# Reading a Nanobody Interface on a Putative Pre-16S rRNA Nuclease, One Mutation at a Time

The target is a putative pre-16S rRNA nuclease from a Marinimicrobia bacterium, and the binder is a nanobody. The site poses a mixed chemical problem. Oily residues (F62, L64, I79, P92, I93, L97) sit among positive charges (K65, K76, R96) and negative ones (E131, D134). The loop from F62 to G66 and the strand from I91 to D94 also offer backbone groups that can hydrogen-bond. A binder has to cover the grease without leaving the charges and polar groups unanswered.

Every structure and outcome here is computed, not measured: plausible, but not tested in the lab.

Target sequence: MSRILGVDYGERRIGLALSDPFGIIAKPLTVIDRKKTPDYLSAILETAKEKDVNKIVVGVPFTLKGEHSKQTDIVKNFIDELFTLGKIQIIPIDERLSSVAAERSLQLQGVKTGHEKGRVDETAAAIILQEYLDSQS

Starting nanobody: QVQLVESGGALVQPGGSLRLSCAASGFTFGPLVVRWYRQAPGKEREWVAGMYFLNGEISYEDSVKGRFTISRDDARNTVYLQMNSLKPEDTAVYYCNVESFGNYWGQGTQVTVSS

Computed backbone of the complex, before any changes:
């Protein structure tokens, strides 16, 4: 059974989440700090290989009007680079709700967002991935 | 092969109704953003409506609010634009757009509102 990897891309940190083998539950996996791991594309793809991932879901800040957004272009360029290197199927989805949900979830758990931003990023990745998994039922 | 095909454009009188279709092949509309645009002769392409498939959020351009309705049929992999109370200024080629890796566009379907 193959797994699905969720990605919340950031210019400083990249949140990762992983599905169970049946594609039902998404859980936070880890955070890549781009300063500590400059070759983050390879790190993501190596994680994908190690976890038997055959599909990567990436949050994208799409807009309803399709207006140009610097952040949208940055994430789309990341997706292009990742696909070029790995050839793994990539599914872009709207990330706007996942960041709000991640902040709310951490606040309910009593996590201070200021000094635990890594947990926010991987929680956002899990919410992004969970939304994808739920859309497949 | 990814394709978008619009259909349903026609000549209609003012006050009439049309339903446009945007059928996709080679992918599904699932976790994507789908948009309708239109382009009148000699004018720039303008946004009409958009839908986030994942959460169902929909938005419309002000001049079409209350007259146009975007909807979907997931089983047929198709998005619709129901156009009611049509006016001559709605005359345009209507385009379906999907954003994923890039922007995919259909060839368009002509809507003409004329007495």
């Amino acid at each position: 059974m193959s797994r699905i990897l969720g990605v919340d891309y950031g210019e400083r940190r990249i949140g990762l989440a992983l599905s169970d083998p049946f594609g039902i539950i998404a859980k936070p996996l880890t955070v890549i700090d781009r300063k500590k791991t400059p070759d983050y594309l390879s790190a993501i793809l190596e994680t994908a290989k190690e976890k038997d991932v055959n599909k990567i879901v990436v949050g994208v800040p799409f807009t309803l009007k399709g207006e140009h957004s610097k952040q949208t272009d940055i994430v789309k360029n990341f997706i292009d680079e990742l696909f070029t290197l790995g050839k793994i199927q990539i599914i872009p989805i709207d990330e706007r709700l996942s960041s709000v949900a991640a902040e709310r979830s951490l606040q309910l758990q009593g996590v201070k967002t200021g000094h635990e931003k890594g947990r926010v990023d991987e929680t956002a990745a899990a919410i992004i991935l969970q939304e994808y998994l739920d859309s497949q039922s | 092969q990814v394709q978008l095909v619009e259909s349903g454009g026609a000549l209609v009188q003012p006050g009439g109704s049309l339903r446009l279709s945007c059928a996709a092949s080679g992918f599904t509309f699932g976790p994507l953003v789908v948009r309708w645009y239109r382009q009148a002769p000699g004018k720039e392409r303008e946004w009409v409506a958009g839908m986030y498939f994942l959460n169902g959020e929909i938005s419309y351009e002000d001049s079409v609010k209350g007259r146009f309705t975007i909807s979907r049929d997931d089983a047929r992999n198709t998005v619709y634009l129901q156009m009611n109370s049509l006016k001559p200024e709605d005359t345009a080629v209507y385009y379906c757009n999907v954003e994923s890796f890039g922007n995919y566009w259909g060839q368009g379907t002509q809507v003409t509102v004329s007495s």

Residues are numbered sequentially along each chain, not by an antibody scheme.

## 1. L54->A, N55->D and F101->L

What happens when two oily side chains shrink and a neutral one gains a charge? In the starting design, the binder's L54 (CDR2) packs on the target's I93, N55 (CDR2) only grazes L97, and F101 (CDR3) packs on I79 and I90.

The variant is predicted to improve binding, and becomes the best design so far. D55 now forms a salt bridge with the target's R96 and packs on L97. L101 rests on I79 and P92, while A54 makes only slight contact with E131. Y52 gives up a hydrogen bond to R96. An acid facing R96 is a likely source of the gain, but the three mutations came together.

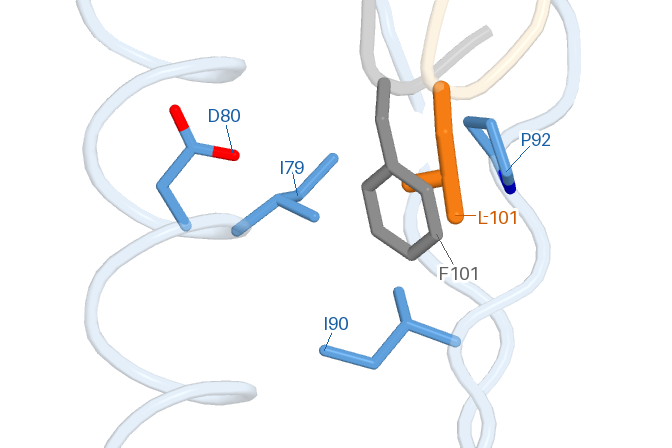
F101->L, with the old side chain in gray, the new one in orange and target residues I79, D80, I90 and P92 in blue. Dashes in these pictures mark polar contacts in a single prediction; the text follows the consensus of the predictions, so the two can differ.

## 2. G30->I and S59->L

Can two small residues at the rim be swapped for oily ones? G30 (CDR1) lies lightly against the target's S135, and S59 (CDR2) lightly against L64.

The model expects this pair to reduce affinity, so the best design so far stands. It finds no reliable placement for the variant, leaving no new contacts to read. The old contacts were too slight to explain the loss, and nothing here separates the two mutations.

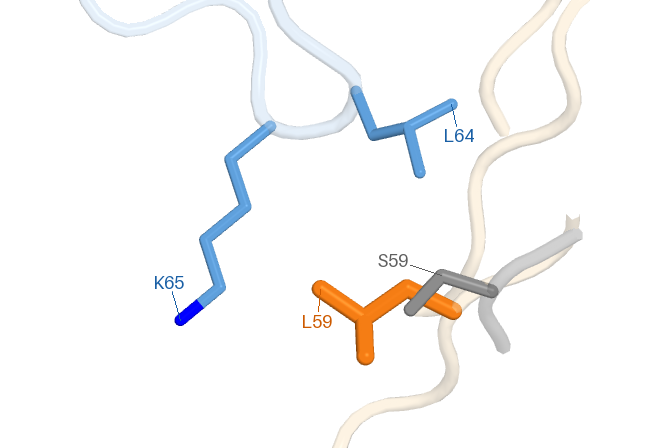
S59->L, shown with target residues L64 and K65.

## 3. F53->P

Does a residue that touches nothing matter? F53 (CDR2) has no lasting contact with the target, and here it alone becomes proline.

The mutation is computed to be strongly unfavorable, and is not carried forward. The model no longer settles on a trustworthy pose. F53 had no contact to lose, so the interface itself doesn't explain the result.

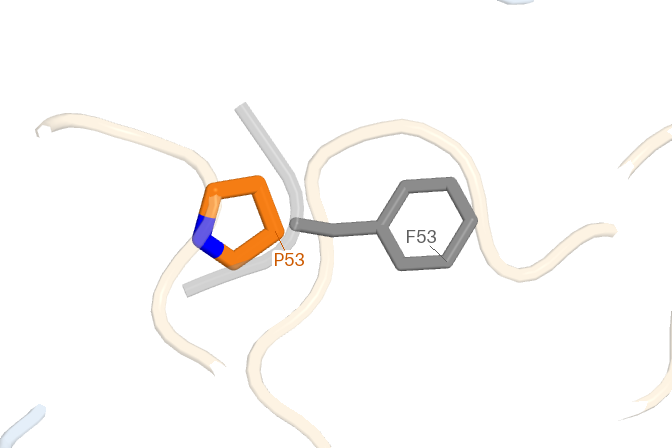
F53->P, with the variant laid onto the earlier design's pose; no target residue is close enough to be drawn.

## 4. D55->Y and S100->G

Could an aromatic ring do the work of an acid? D55 holds the salt bridge to the target's R96 and packs on L97. S100 (CDR3) brushes F62, K76 and P92.

This variant is less likely to bind, by the model, and the best design so far is unchanged. Its pose is too uncertain to list new contacts. Tyrosine carries no negative charge to pair with R96, which may be part of the cost, though S100->G could also contribute.

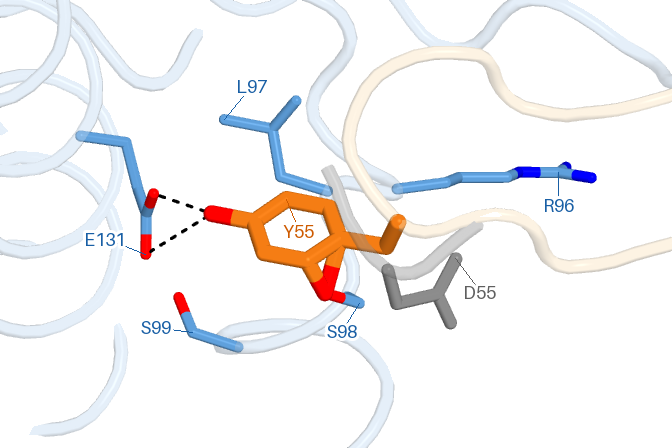
D55->Y, shown with target residues R96, L97, S98, S99 and E131.

## 5. Y52->L and S100->T

How much does the binder depend on the tyrosine in the middle of CDR2? The side chain of Y52 hydrogen-bonds to the backbone of the target's F62 and packs on T63, L64, D94 and R96. S100 still only brushes its neighbors.

The pair is predicted to be roughly neutral, so the earlier design is kept. L52 holds on to L64 and D94 but loses the rest. V33 also loses its packing on L64, and D55 its salt bridge with R96. In return, the backbone of T100 hydrogen-bonds to K76, and E57 packs on L64. Perhaps these gains and losses roughly cancel.

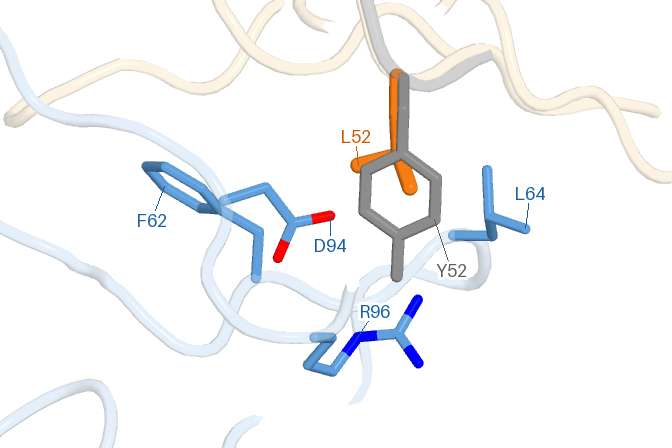
Y52->L, with the old binder laid onto the new pose and target residues F62, L64, D94 and R96 in blue.

## 6. P31->Y, L32->W, R35->T and L101->M

Can CDR1 be rebuilt in one step, along with a change in CDR3? P31 packs on the target's I93 and shares a backbone-to-backbone hydrogen bond with D94. L32 lightly touches F62, P92 and I93. The side chain of R35 hydrogen-bonds to the backbone of T63 and L64 and packs on L64, K65 and G66. L101 sits on I79 and P92.

The combination is predicted to be highly deleterious, and is set aside. No dependable pose emerges. Threonine is much shorter than arginine and probably can't replace R35's broad set of contacts, but with four mutations at once the blame can't be assigned.

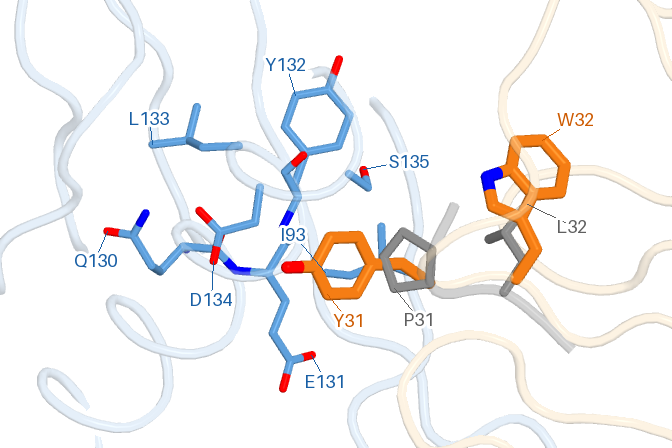
P31->Y and L32->W, with the variant laid onto the earlier design's pose and target residues I93, Q130, E131, Y132, L133, D134 and S135 in blue.

## 7. G50->E, Y52->S and A54->Y

What if CDR2 trades its large central side chain for bulk on either side? G50 just meets the target's L64, Y52 makes the contacts described above, and A54 lightly touches E131.

Binding is predicted to be severely impaired, and the best design so far remains in place. The variant has no pose firm enough to interpret. Serine is too small to cover the surface that Y52 packs on, a plausible reason for some of the loss. The other two mutations may matter as much.

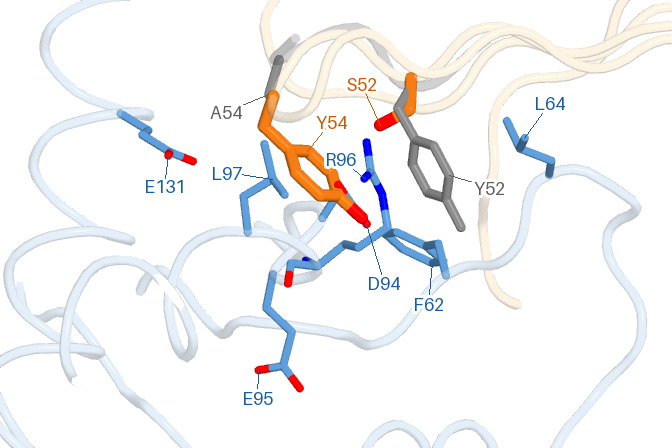
Y52->S and A54->Y, with the variant laid onto the earlier design's pose and target residues F62, L64, D94, E95, R96, L97 and E131 in blue.

## 8. P31->L and F53->P

Does F53->P behave differently when its neighbor in CDR1 changes too? P31 packs on the target's I93 and bonds to D94 through the backbone, while F53 still has no stable contact.

This pair is expected to enhance affinity, and becomes the best design so far. L31 keeps the contact with I93 and the backbone bond to D94, and adds packing on Y132 and S135. P53 now packs on D94. Y52 regains a hydrogen bond to R96 and E57 packs on L64, although D55 loses its salt bridge. Leucine's larger oily surface may help at position 31. Since F53->P was strongly unfavorable alone, its effect seems to depend on its surroundings; P31->L has not been tested by itself.

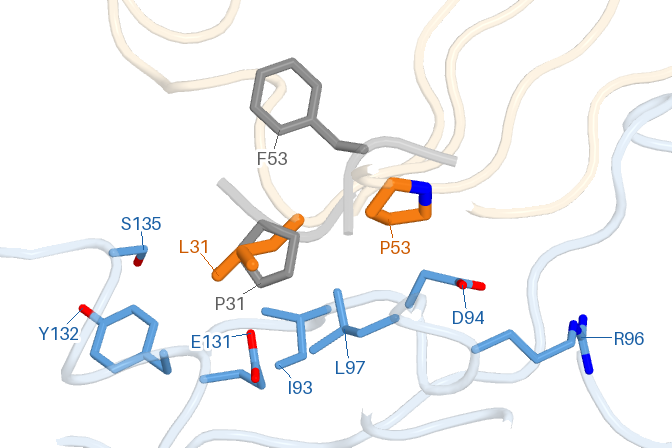
P31->L and F53->P, shown with target residues I93, D94, R96, L97, E131, Y132 and S135.

## 9. S59->R

Would a long, charged side chain find a partner from position 59? S59 makes only a glancing contact with the target's L64, and it is the only residue changed.

By the model, this variant is far less likely to bind, so S59 is retained. No credible pose shows where R59 would go. Arginine is much bulkier than serine, and there may be little room for it beside L64. The earlier loss with leucine here is consistent with that, though it came with a second mutation.

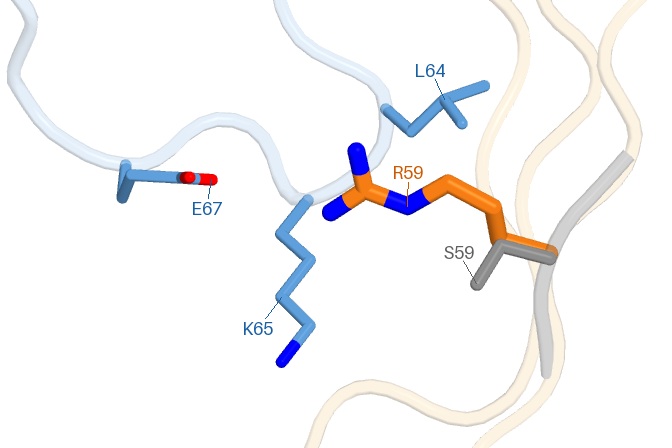
S59->R, with the variant laid onto the earlier design's pose and target residues L64, K65 and E67 in blue.

## 10. P53->W

Can a large aromatic do more than the new proline? P53 packs on the target's D94, and this single mutation replaces it with tryptophan.

The change is predicted to be deleterious, and P53 stays. W53 finds no lasting contact of its own. Meanwhile L31 loses I93, Y132 and its backbone bond to D94, while the binder's F29 picks up I79, F83 and P92. The bulk of tryptophan may push the binder into this less favorable arrangement.

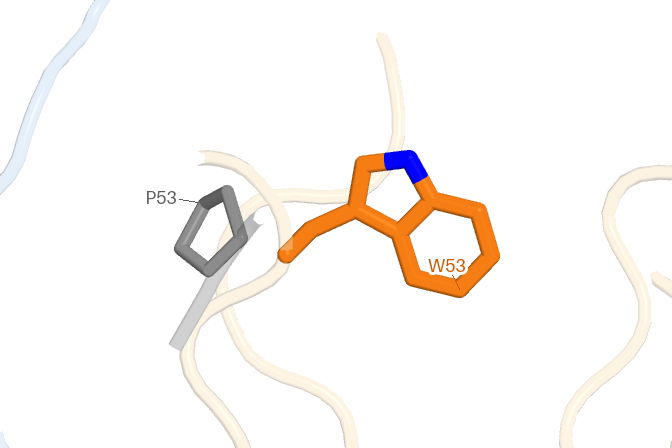
P53->W, with the old binder laid onto the new pose; no target residue is close enough to be drawn.

## 11. V33->N and Y52->F

How do the center of CDR1 and the hydroxyl of Y52 respond to small changes? V33 packs on the target's F62, L64 and D94. The side chain of Y52 hydrogen-bonds to R96 and to the backbone of F62, and packs on L64, D94 and R96.

Together the mutations are computed to be very unfavorable, and neither is adopted. The pose is again unreliable. Asparagine puts a polar group where valine met the oily F62 and L64, a likely penalty. Phenylalanine also lacks the hydroxyl of Y52, and the two effects can't be told apart.

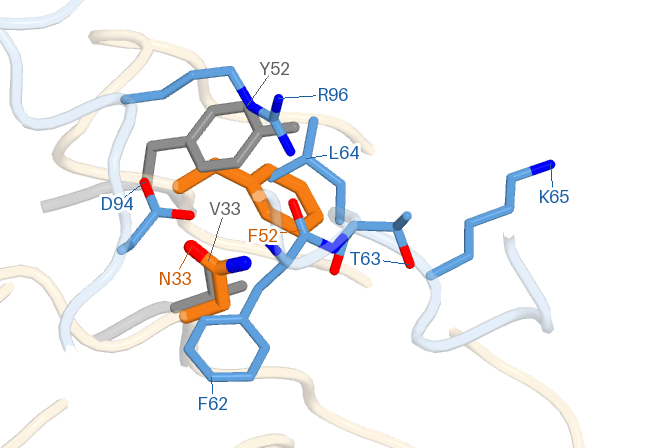
V33->N and Y52->F, with the variant laid onto the earlier design's pose and target residues F62, T63, L64, K65, D94 and R96 in blue.

## 12. R35->H and G56->N

Can histidine stand in for arginine under the target's loop? R35 still hydrogen-bonds to the backbone of T63 and L64 and packs on L64, K65 and G66. G56 (CDR2) has no steady contact.

The pair is predicted to impair binding badly, and R35 and G56 are kept. No new contacts can be trusted. Histidine is shorter than arginine and probably can't span the same stretch of loop, which would also fit the loss seen with threonine. G56->N remains a possible contributor.

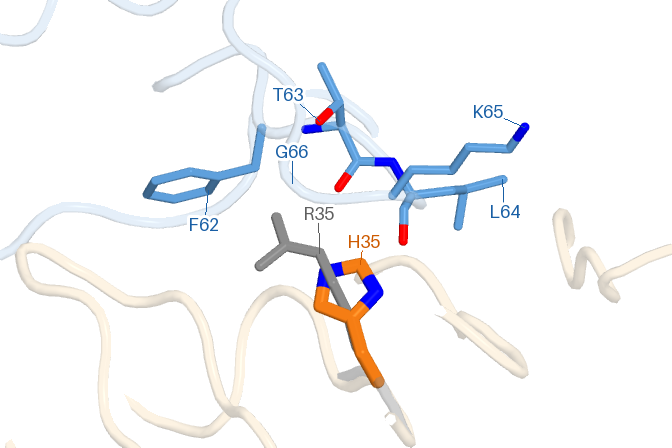
R35->H, with the variant laid onto the earlier design's pose and target residues F62, T63, L64, K65 and G66 in blue.

## 13. G30->R

What does a long, positive side chain do at the edge of CDR1? G30 currently has no steady contact with the target, and it is the only residue changed.

The mutation is predicted to be beneficial, giving a new best design so far. R30 packs on the target's S135, a contact that glycine lacks the side chain to make. That added reach is the simplest explanation for the gain.

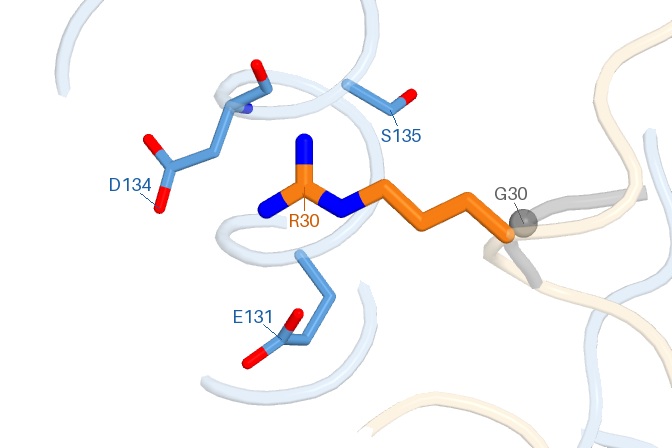
G30->R, shown with target residues E131, D134 and S135.

## 14. G50->Y

Is there space for a ring at position 50? G50 lightly touches the target's L64, and this time it changes alone.

The model predicts a large loss of binding, so the glycine remains. It offers no sound pose for Y50. A bulky side chain probably doesn't fit here, which agrees with the poor result for the trio containing G50->E.

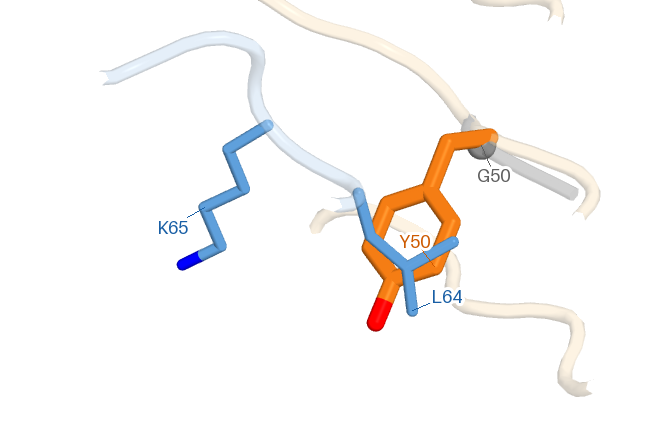
G50->Y, with the variant laid onto the earlier design's pose and target residues L64 and K65 in blue.

## 15. L32->F

Does an aromatic ring suit the oily patch better than leucine? L32 packs on the target's F62 and I93, and it alone is replaced.

The swap is expected to reduce affinity, and L32 is kept. F32 still packs on I93 but no longer on F62. Losing that oily contact without gaining another is a reasonable explanation.

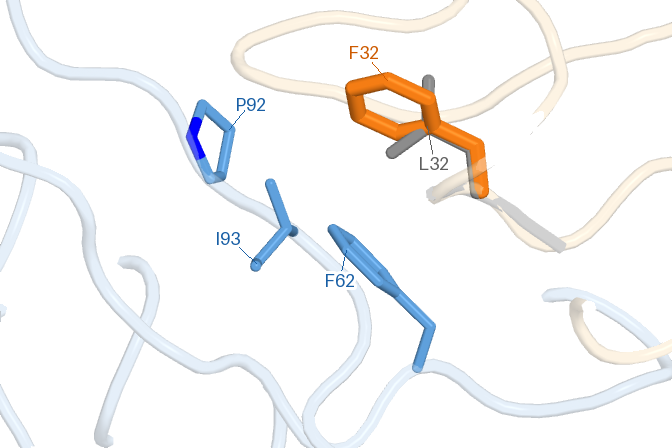
L32->F, shown with target residues F62, P92 and I93.

## 16. L32->Y, I58->T, S100->T and G102->R

What if the ring at position 32 also carries a hydroxyl, with three other residues changing too? L32 packs on F62 and I93, and S100 brushes F62, K76 and P92. I58 (CDR2) and G102 (CDR3) have no steady contact.

The set is computed to be favorable, and becomes the best design so far. The side chain of Y32 hydrogen-bonds to the backbone of the target's P92 and packs on P92 and I93. T58 grazes L64, T100 touches what S100 did, and R102 touches nothing steadily. L101 packs on I79 again, but Y52 loses its bond to F62's backbone, and both Y52 and V33 lose D94. Tyrosine's hydroxyl offers a polar contact that phenylalanine can't, though the four mutations can't be ranked.

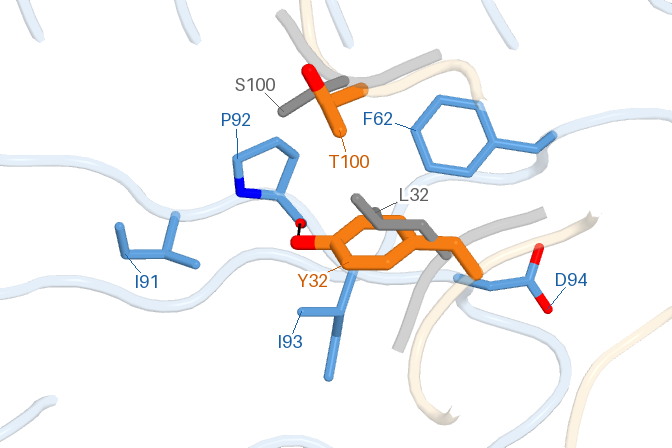
L32->Y and S100->T, shown with target residues F62, I91, P92, I93 and D94.

## The design that results

This last variant is the overall best, and is predicted to be far better than the starting nanobody. Its modelled interface, held with moderate confidence, also includes a salt bridge from R30 to the target's E131.

Final nanobody: QVQLVESGGALVQPGGSLRLSCAASGFTFRLYVVRWYRQAPGKEREWVAGMYPADGETSYEDSVKGRFTISRDDARNTVYLQMNSLKPEDTAVYYCNVETLRNYWGQGTQVTVSS

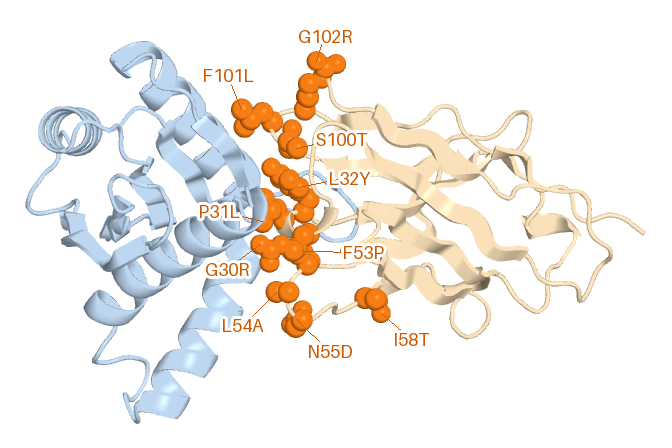
The whole final complex, with the target in pale blue, the binder in pale orange and the side chains that differ from the start as orange spheres.

## What this target wants from a binder

The predictions favor a CDR1 that mixes reach, grease and polarity. Position 30 gains from a long, positive arginine. Leucine suits position 31, beside I93 and Y132, at least when proline is at 53. At position 32, tyrosine can both pack on the strand and bond to its backbone, whereas phenylalanine alone loses ground. Position 33 seems to need an oily side chain against F62 and L64. R35 looks valuable for gripping the F62–G66 loop, since both variants that replaced it fared far worse, each alongside other mutations.

In CDR2, small residues matter as much as contacts. Glycine at 50 and serine at 59 are best left alone, because bulk is predicted to be costly at both. Position 52 favors a sizeable side chain: tyrosine serves well, leucine came out about even alongside S100->T, and serine appeared only in a failing trio. Proline at 53 depends on its context, and tryptophan there is unfavorable. Acids at 55 and 57 suit R96, although the bridge from D55 comes and goes between models.

In CDR3, E99 answers K76, and leucine at 101 fits the oily patch at I79 and P92. E57, E99 and the framework residues Y37 and W47 were never varied, so their importance is inferred from contacts alone. The main things to avoid are bulk at the tight CDR2 positions, polar groups facing F62 and L64, and short replacements for R35.